A nanobody against the pyocin activator protein PrtN

The starting design was a nanobody (VHH) of 120 residues, modelled against the pyocin activator protein PrtN from Gammaproteobacteria.

Target sequence: MNRSTAEILVQRFGSPIVELTAICGDFFGMEEGQARRKAATNQLPVPTFRTGSQKSPWFVHIEDLAQLIDEQRAQAKRHHIGMAYAA

Starting design: EVQLVESGGGLVQAGGSLRLSCAASGFTVSIYTMTWYRQAPGKEREWVAAILSSGYLVYADSVKGRFTISRDNSKNTVYLQMNSLKPEDTAVYYCNVLYKISPRIYKLYWGQGTQVTVSS

Nothing here was measured; every structure and every effect on binding is a prediction. Residues are numbered sequentially along each chain, without an antibody numbering scheme.

The binder engaged the target through its framework and all three CDR loops. Framework Trp47 lay against target Val10, Gln11 and Gly14, while Asp61 and Lys64 formed salt bridges with target Arg3 and Glu7, respectively. In CDR1, Thr33 met target Pro16 and His61, and CDR2 stretched from target Glu63 to Ser4, Glu7 and Val10. In CDR3, Leu98 rested on target Ile17 and Phe49, and Arg104 and Tyr106 paired with the target backbone at Arg50 and Gly52. Each round was compared with the baseline, the best design up to that point.

Round 1. Val58Tyr, set against the starting design, was predicted to bind far worse. In CDR2, the valine had rested on Glu7 and Val10 of a target helix. With tyrosine, no reliable binding pose emerged, so new contacts could not be assigned. The ring was probably too large for the space beside the helix.

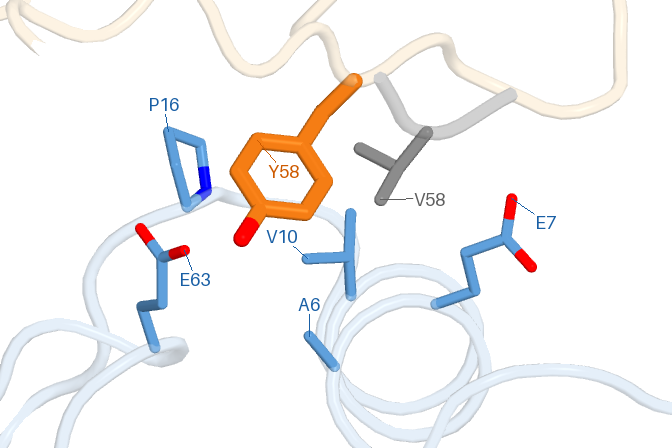
Val58Tyr, with the old side chain in gray, the new one in orange and target Ala6, Glu7, Val10, Pro16 and Glu63 in blue. Dashes in these pictures mark polar contacts in a single prediction; the description keeps to bonds found in a majority of the models.

Round 2. After Tyr32Asp, the binder was predicted to bind tighter, and this design became the baseline. Neither side chain at this CDR1 position held a consistent contact with the target. Elsewhere, binder Tyr106 came against target His61 and replaced binder Thr33 as its hydrogen-bond partner. The benefit may therefore have been indirect.

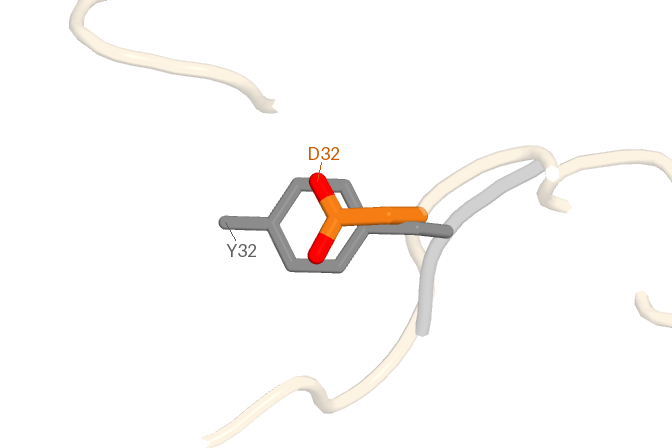
Tyr32Asp, with no target residue near enough to be drawn.

Round 3. Consider Ser54Val/Arg104Lys. Relative to the baseline, predicted affinity was greatly lowered. In CDR2, valine still touched target Glu63 but could not supply the serine's side-chain hydrogen bond. In CDR3, arginine had hydrogen-bonded to target Ala39 and Thr48 and lain against Asn42 and Trp58; lysine kept only the bonds to the Thr48 and Arg50 backbones. Binder Tyr56 also lost its hold on target Ser4. Positive charge alone did not reproduce the arginine's contacts, though either change could have caused the loss.

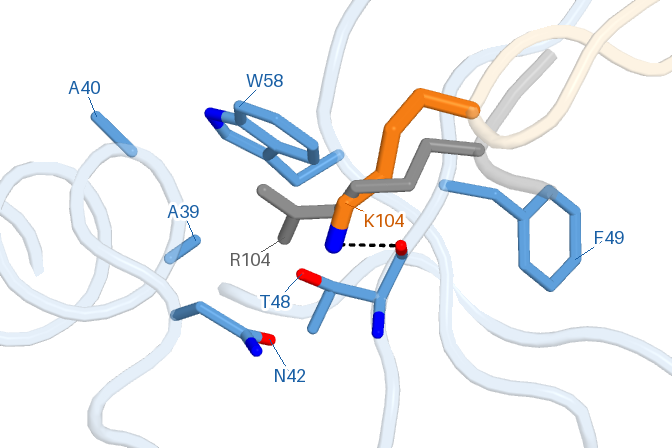
Arg104Lys among target Ala39, Asn42, Thr48 and Trp58.

Round 4. Judged against the baseline, Ser54Ile/Arg104Leu conferred diminished binding in the model. Isoleucine only grazed target Glu63, and leucine retained just the backbone pairing with target Arg50. Contacts with target Ser4 and Val10 also fell away. Both changes replaced hydrogen-bond donors with hydrocarbon, a plausible cost at these polar sites, but their shares could not be separated.

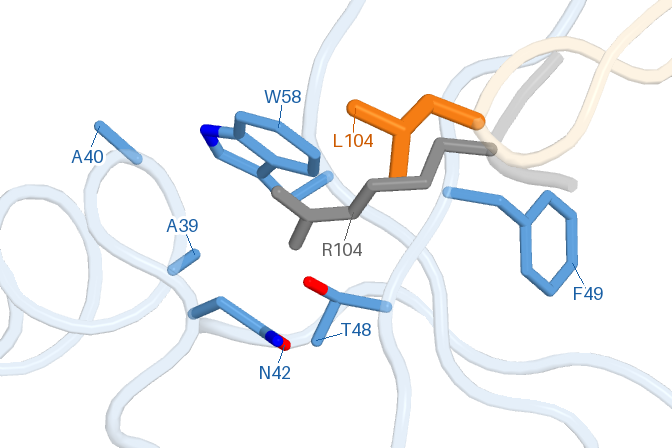
Arg104Leu beside target Ala39, Asn42, Thr48 and Trp58.

Round 5. Once the binder acquired Thr33Ser, the complex was expected to be about as stable as before. This CDR1 residue stayed against target Pro16 without its methyl group. Elsewhere the binder gained hydrogen bonds to target His61 and Gly14 and lost others to Glu63, Glu7 and Gln11, perhaps an even trade. Threonine was retained.

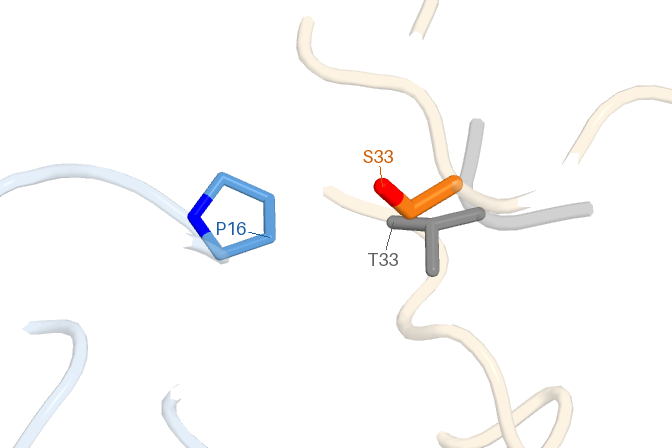
Thr33Ser next to target Pro16.

Round 6. With Tyr56Leu/Lys107Gln, the modelled association seemed to improve, and both changes were carried forward. In CDR2, leucine gave up the tyrosine's hydrogen bond to target Ser4 and lightly brushed Ser4, Ala6 and Glu63. In CDR3, glutamine just reached target Gly52, where lysine had made no lasting contact. Binder Val58 also left target Val10, and binder Tyr106 lost its hydrogen bond to target His61. These contacts did not explain the gain, and neither change was tested alone.

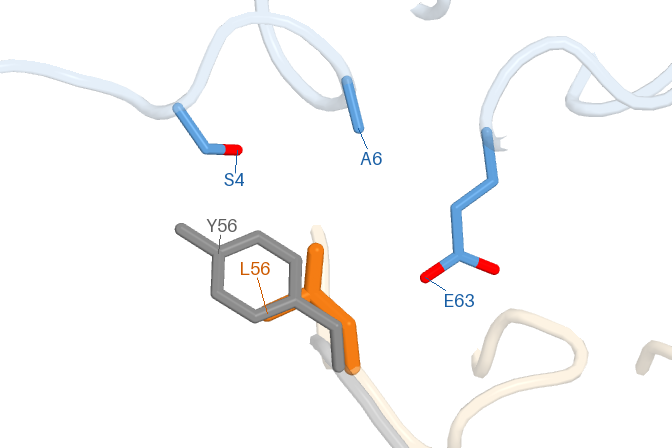
Tyr56Leu near target Ser4, Ala6 and Glu63.

Round 7. Val58Thr/Arg104Asn, compared with the new baseline, gave far worse predicted binding. Threonine sat against target Glu7 as valine had. The short asparagine preserved the backbone pairing with target Arg50 but none of the arginine's side-chain contacts. That made position 104 the likelier cause, although a cost from the more polar threonine could not be excluded.

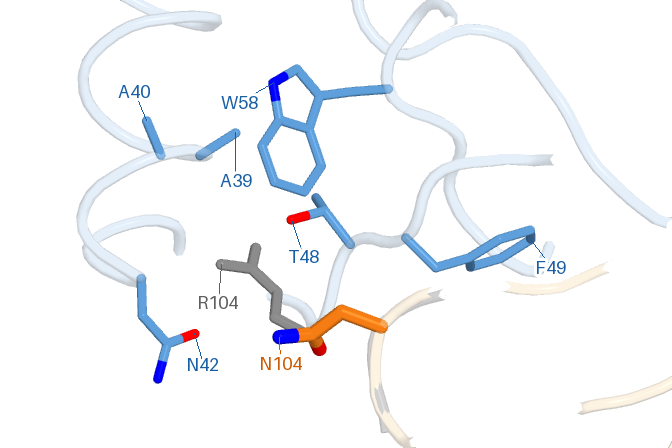
Arg104Asn with target Ala39, Asn42, Thr48 and Trp58.

Round 8. After Tyr59His, the binder was expected to bind much as before, and the change was not kept. This CDR2 residue hydrogen-bonded to target Glu7 through its backbone in both designs, which probably explained why the type of ring mattered little.

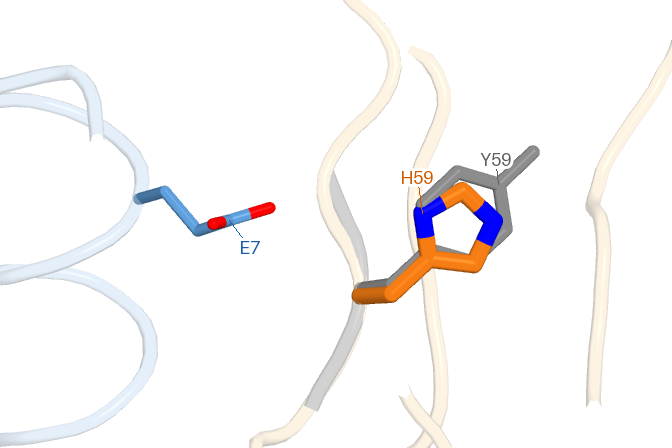
Tyr59His beside target Glu7.

Round 9. Consider Leu108Gln. Computed affinity was neither clearly raised nor lowered, and leucine stayed. Both side chains at this CDR3 position only skimmed target Ile17, so a polar replacement apparently had little packing to disturb.

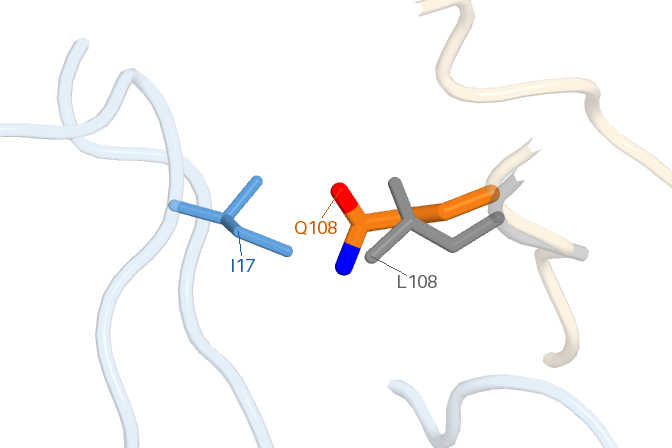
Leu108Gln near target Ile17.

Round 10. Judged against the baseline, Val58Phe/Tyr59Phe conferred sharply diminished predicted binding. Binder Phe58 lay against target Ala6 as well as Glu7, but residue 59 lost its backbone hydrogen bond to Glu7 and only grazed target Gln11. Binder Ser54 also lost its backbone bond to target Glu63. A bulky ring at position 58 may have displaced CDR2, in keeping with round 1.

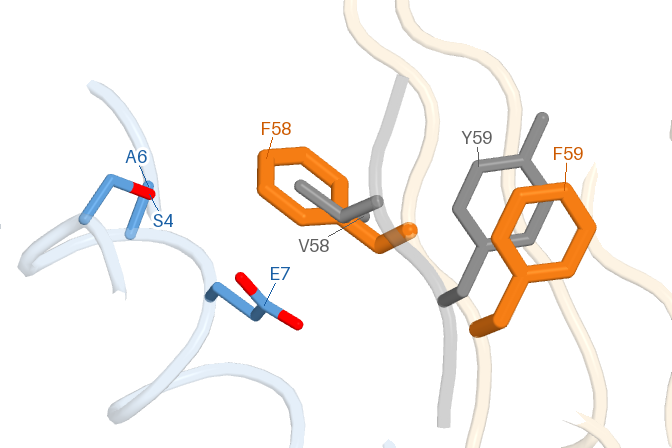
Val58Phe/Tyr59Phe with target Ser4, Ala6 and Glu7.

Round 11. Once the binder acquired Asp32Glu, the complex was predicted to be about as stable as before. In the current baseline, Asp32 hydrogen-bonded to target His61, whereas the longer glutamate found no regular partner. That bond therefore appeared to contribute little. Aspartate remained.

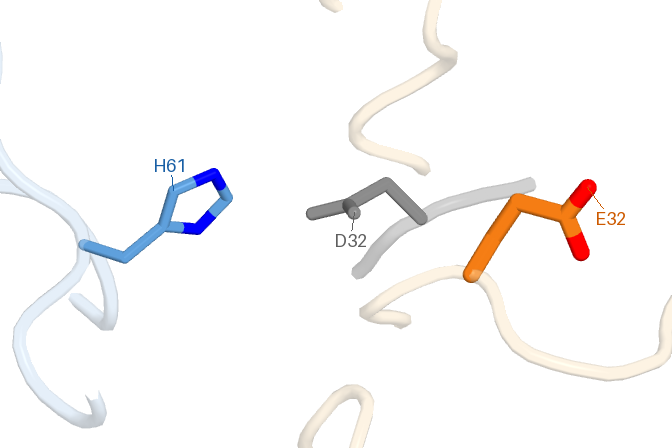
Asp32Glu near target His61.

Round 12. With Tyr59Phe alone, the modelled association seemed to hold, and the baseline was left unchanged. Removing the hydroxyl spared the backbone hydrogen bond to target Glu7. This pointed to Val58Phe, alone or in combination, as the source of the loss in round 10.

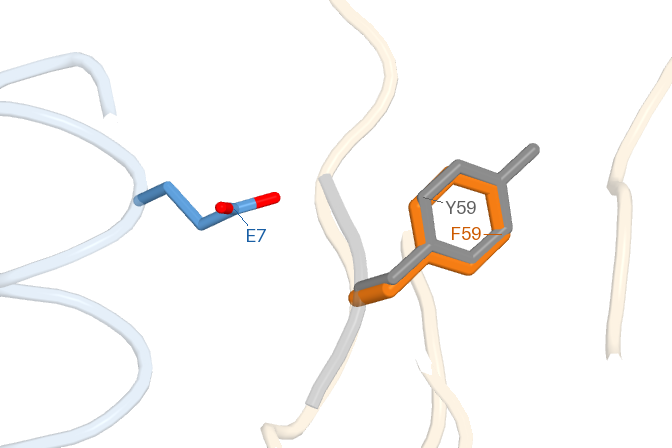
Tyr59Phe beside target Glu7.

Round 13. Leu52Phe, set against the baseline, was roughly equivalent in predicted binding and was not adopted. The CDR2 leucine had leaned on target Glu63, and the ring reached Pro16 and His61 as well. However, binder Ser54 lost its backbone bond to Glu63, and binder Leu98 came away from target Phe49, possibly cancelling the added packing.

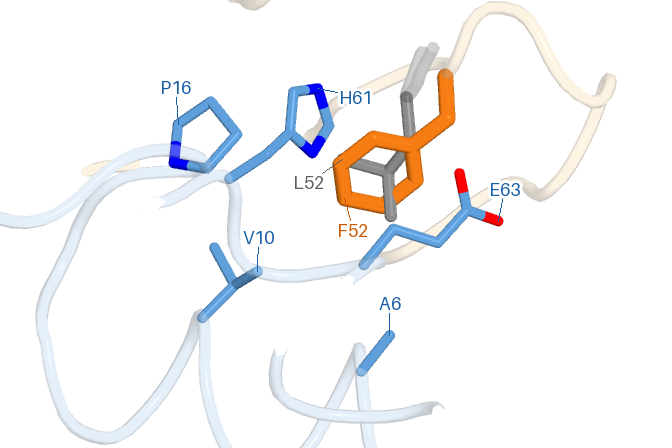
Leu52Phe among target Ala6, Val10, Pro16, His61 and Glu63.

Round 14. After Ile105His, the binder was predicted to bind about as before. In CDR3, isoleucine had made only glancing contact with target Arg50, Gly52 and Gln54. Histidine settled against Gly52 and hydrogen-bonded to its backbone, but that bond may merely have replaced one to water. Isoleucine was retained.

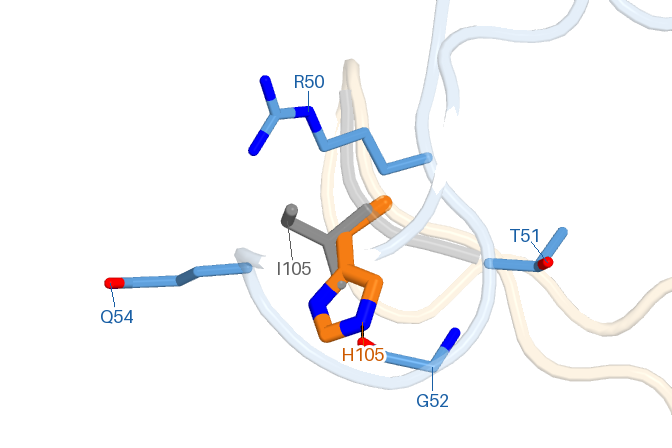
Ile105His along target Arg50, Thr51, Gly52 and Gln54.

Round 15. Consider Thr33Ile. Relative to the baseline, predicted affinity was raised, and the change was kept. Both residues rested on target Pro16, and no new partner appeared. Isoleucine is branched like threonine but larger and wholly nonpolar, so it may have covered the proline ring better than either threonine or serine.

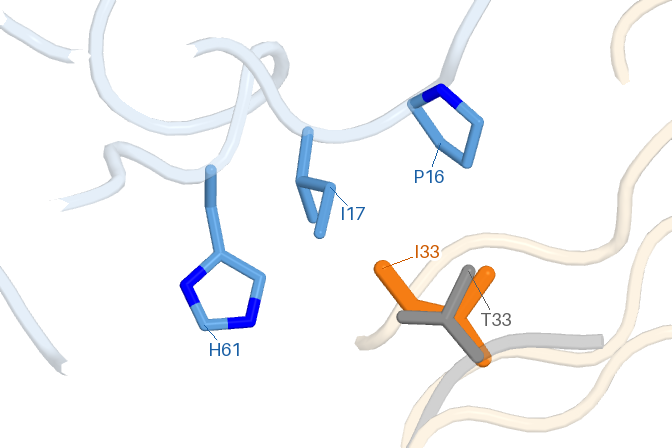
Thr33Ile with target Pro16, Ile17 and His61.

Round 16. Judged against that new baseline, Leu52Glu conferred greatly diminished binding in the prediction and was discarded. Leucine had lain against target Glu63; with glutamate, the binder could not be placed with confidence. Repulsion between the two carboxylates was a likely reason, since the uncharged phenylalanine had been tolerated here.

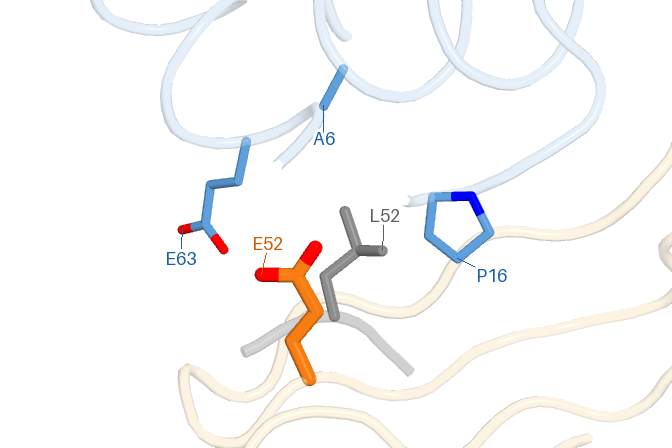
Leu52Glu near target Ala6, Pro16 and Glu63.

The best design was that of round 15, carrying Tyr32Asp/Thr33Ile/Tyr56Leu/Lys107Gln. It was predicted to bind far better than the starting design, and its interface was modelled with confidence.

Final design: EVQLVESGGGLVQAGGSLRLSCAASGFTVSIDIMTWYRQAPGKEREWVAAILSSGLLVYADSVKGRFTISRDNSKNTVYLQMNSLKPEDTAVYYCNVLYKISPRIYQLYWGQGTQVTVSS

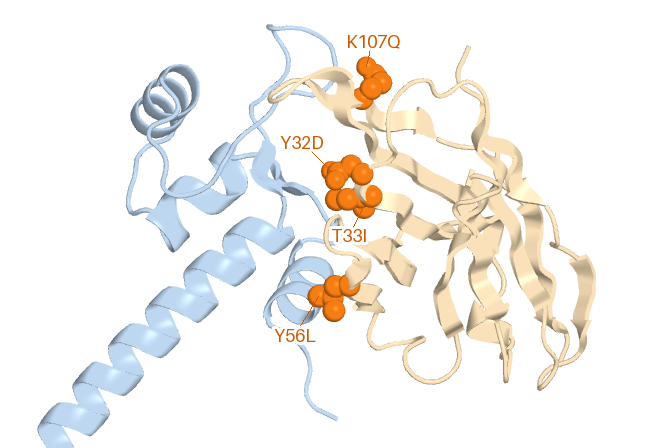
The final complex, with the target in pale blue, the binder in pale orange and the side chains that differ from the start as orange spheres.

The predictions favored a binder that preserved its main contacts: Trp47 against target Val10, Gln11 and Gly14, the salt bridges of Asp61 and Lys64, Leu98 on target Ile17 and Phe49, and the CDR3 backbone paired with target Arg50 and Gly52. They also favored arginine at binder position 104, reaching target Ala39, Asn42, Thr48 and Trp58, and serine at 54, donating a hydrogen bond to target Glu63, although neither was changed in isolation. Binder position 58 was best served by a compact valine, 52 by an uncharged, hydrophobic residue, and 33 by a nonpolar branched one over target Pro16. An acidic residue at 32 and the pairing of Leu56 with Gln107 were preferred for less evident reasons, while positions 59, 105 and 108 tolerated the replacements tried. The predictions argued against an aromatic ring at 58, a negative charge at 52, and combinations that stripped away the side-chain contacts of Arg104.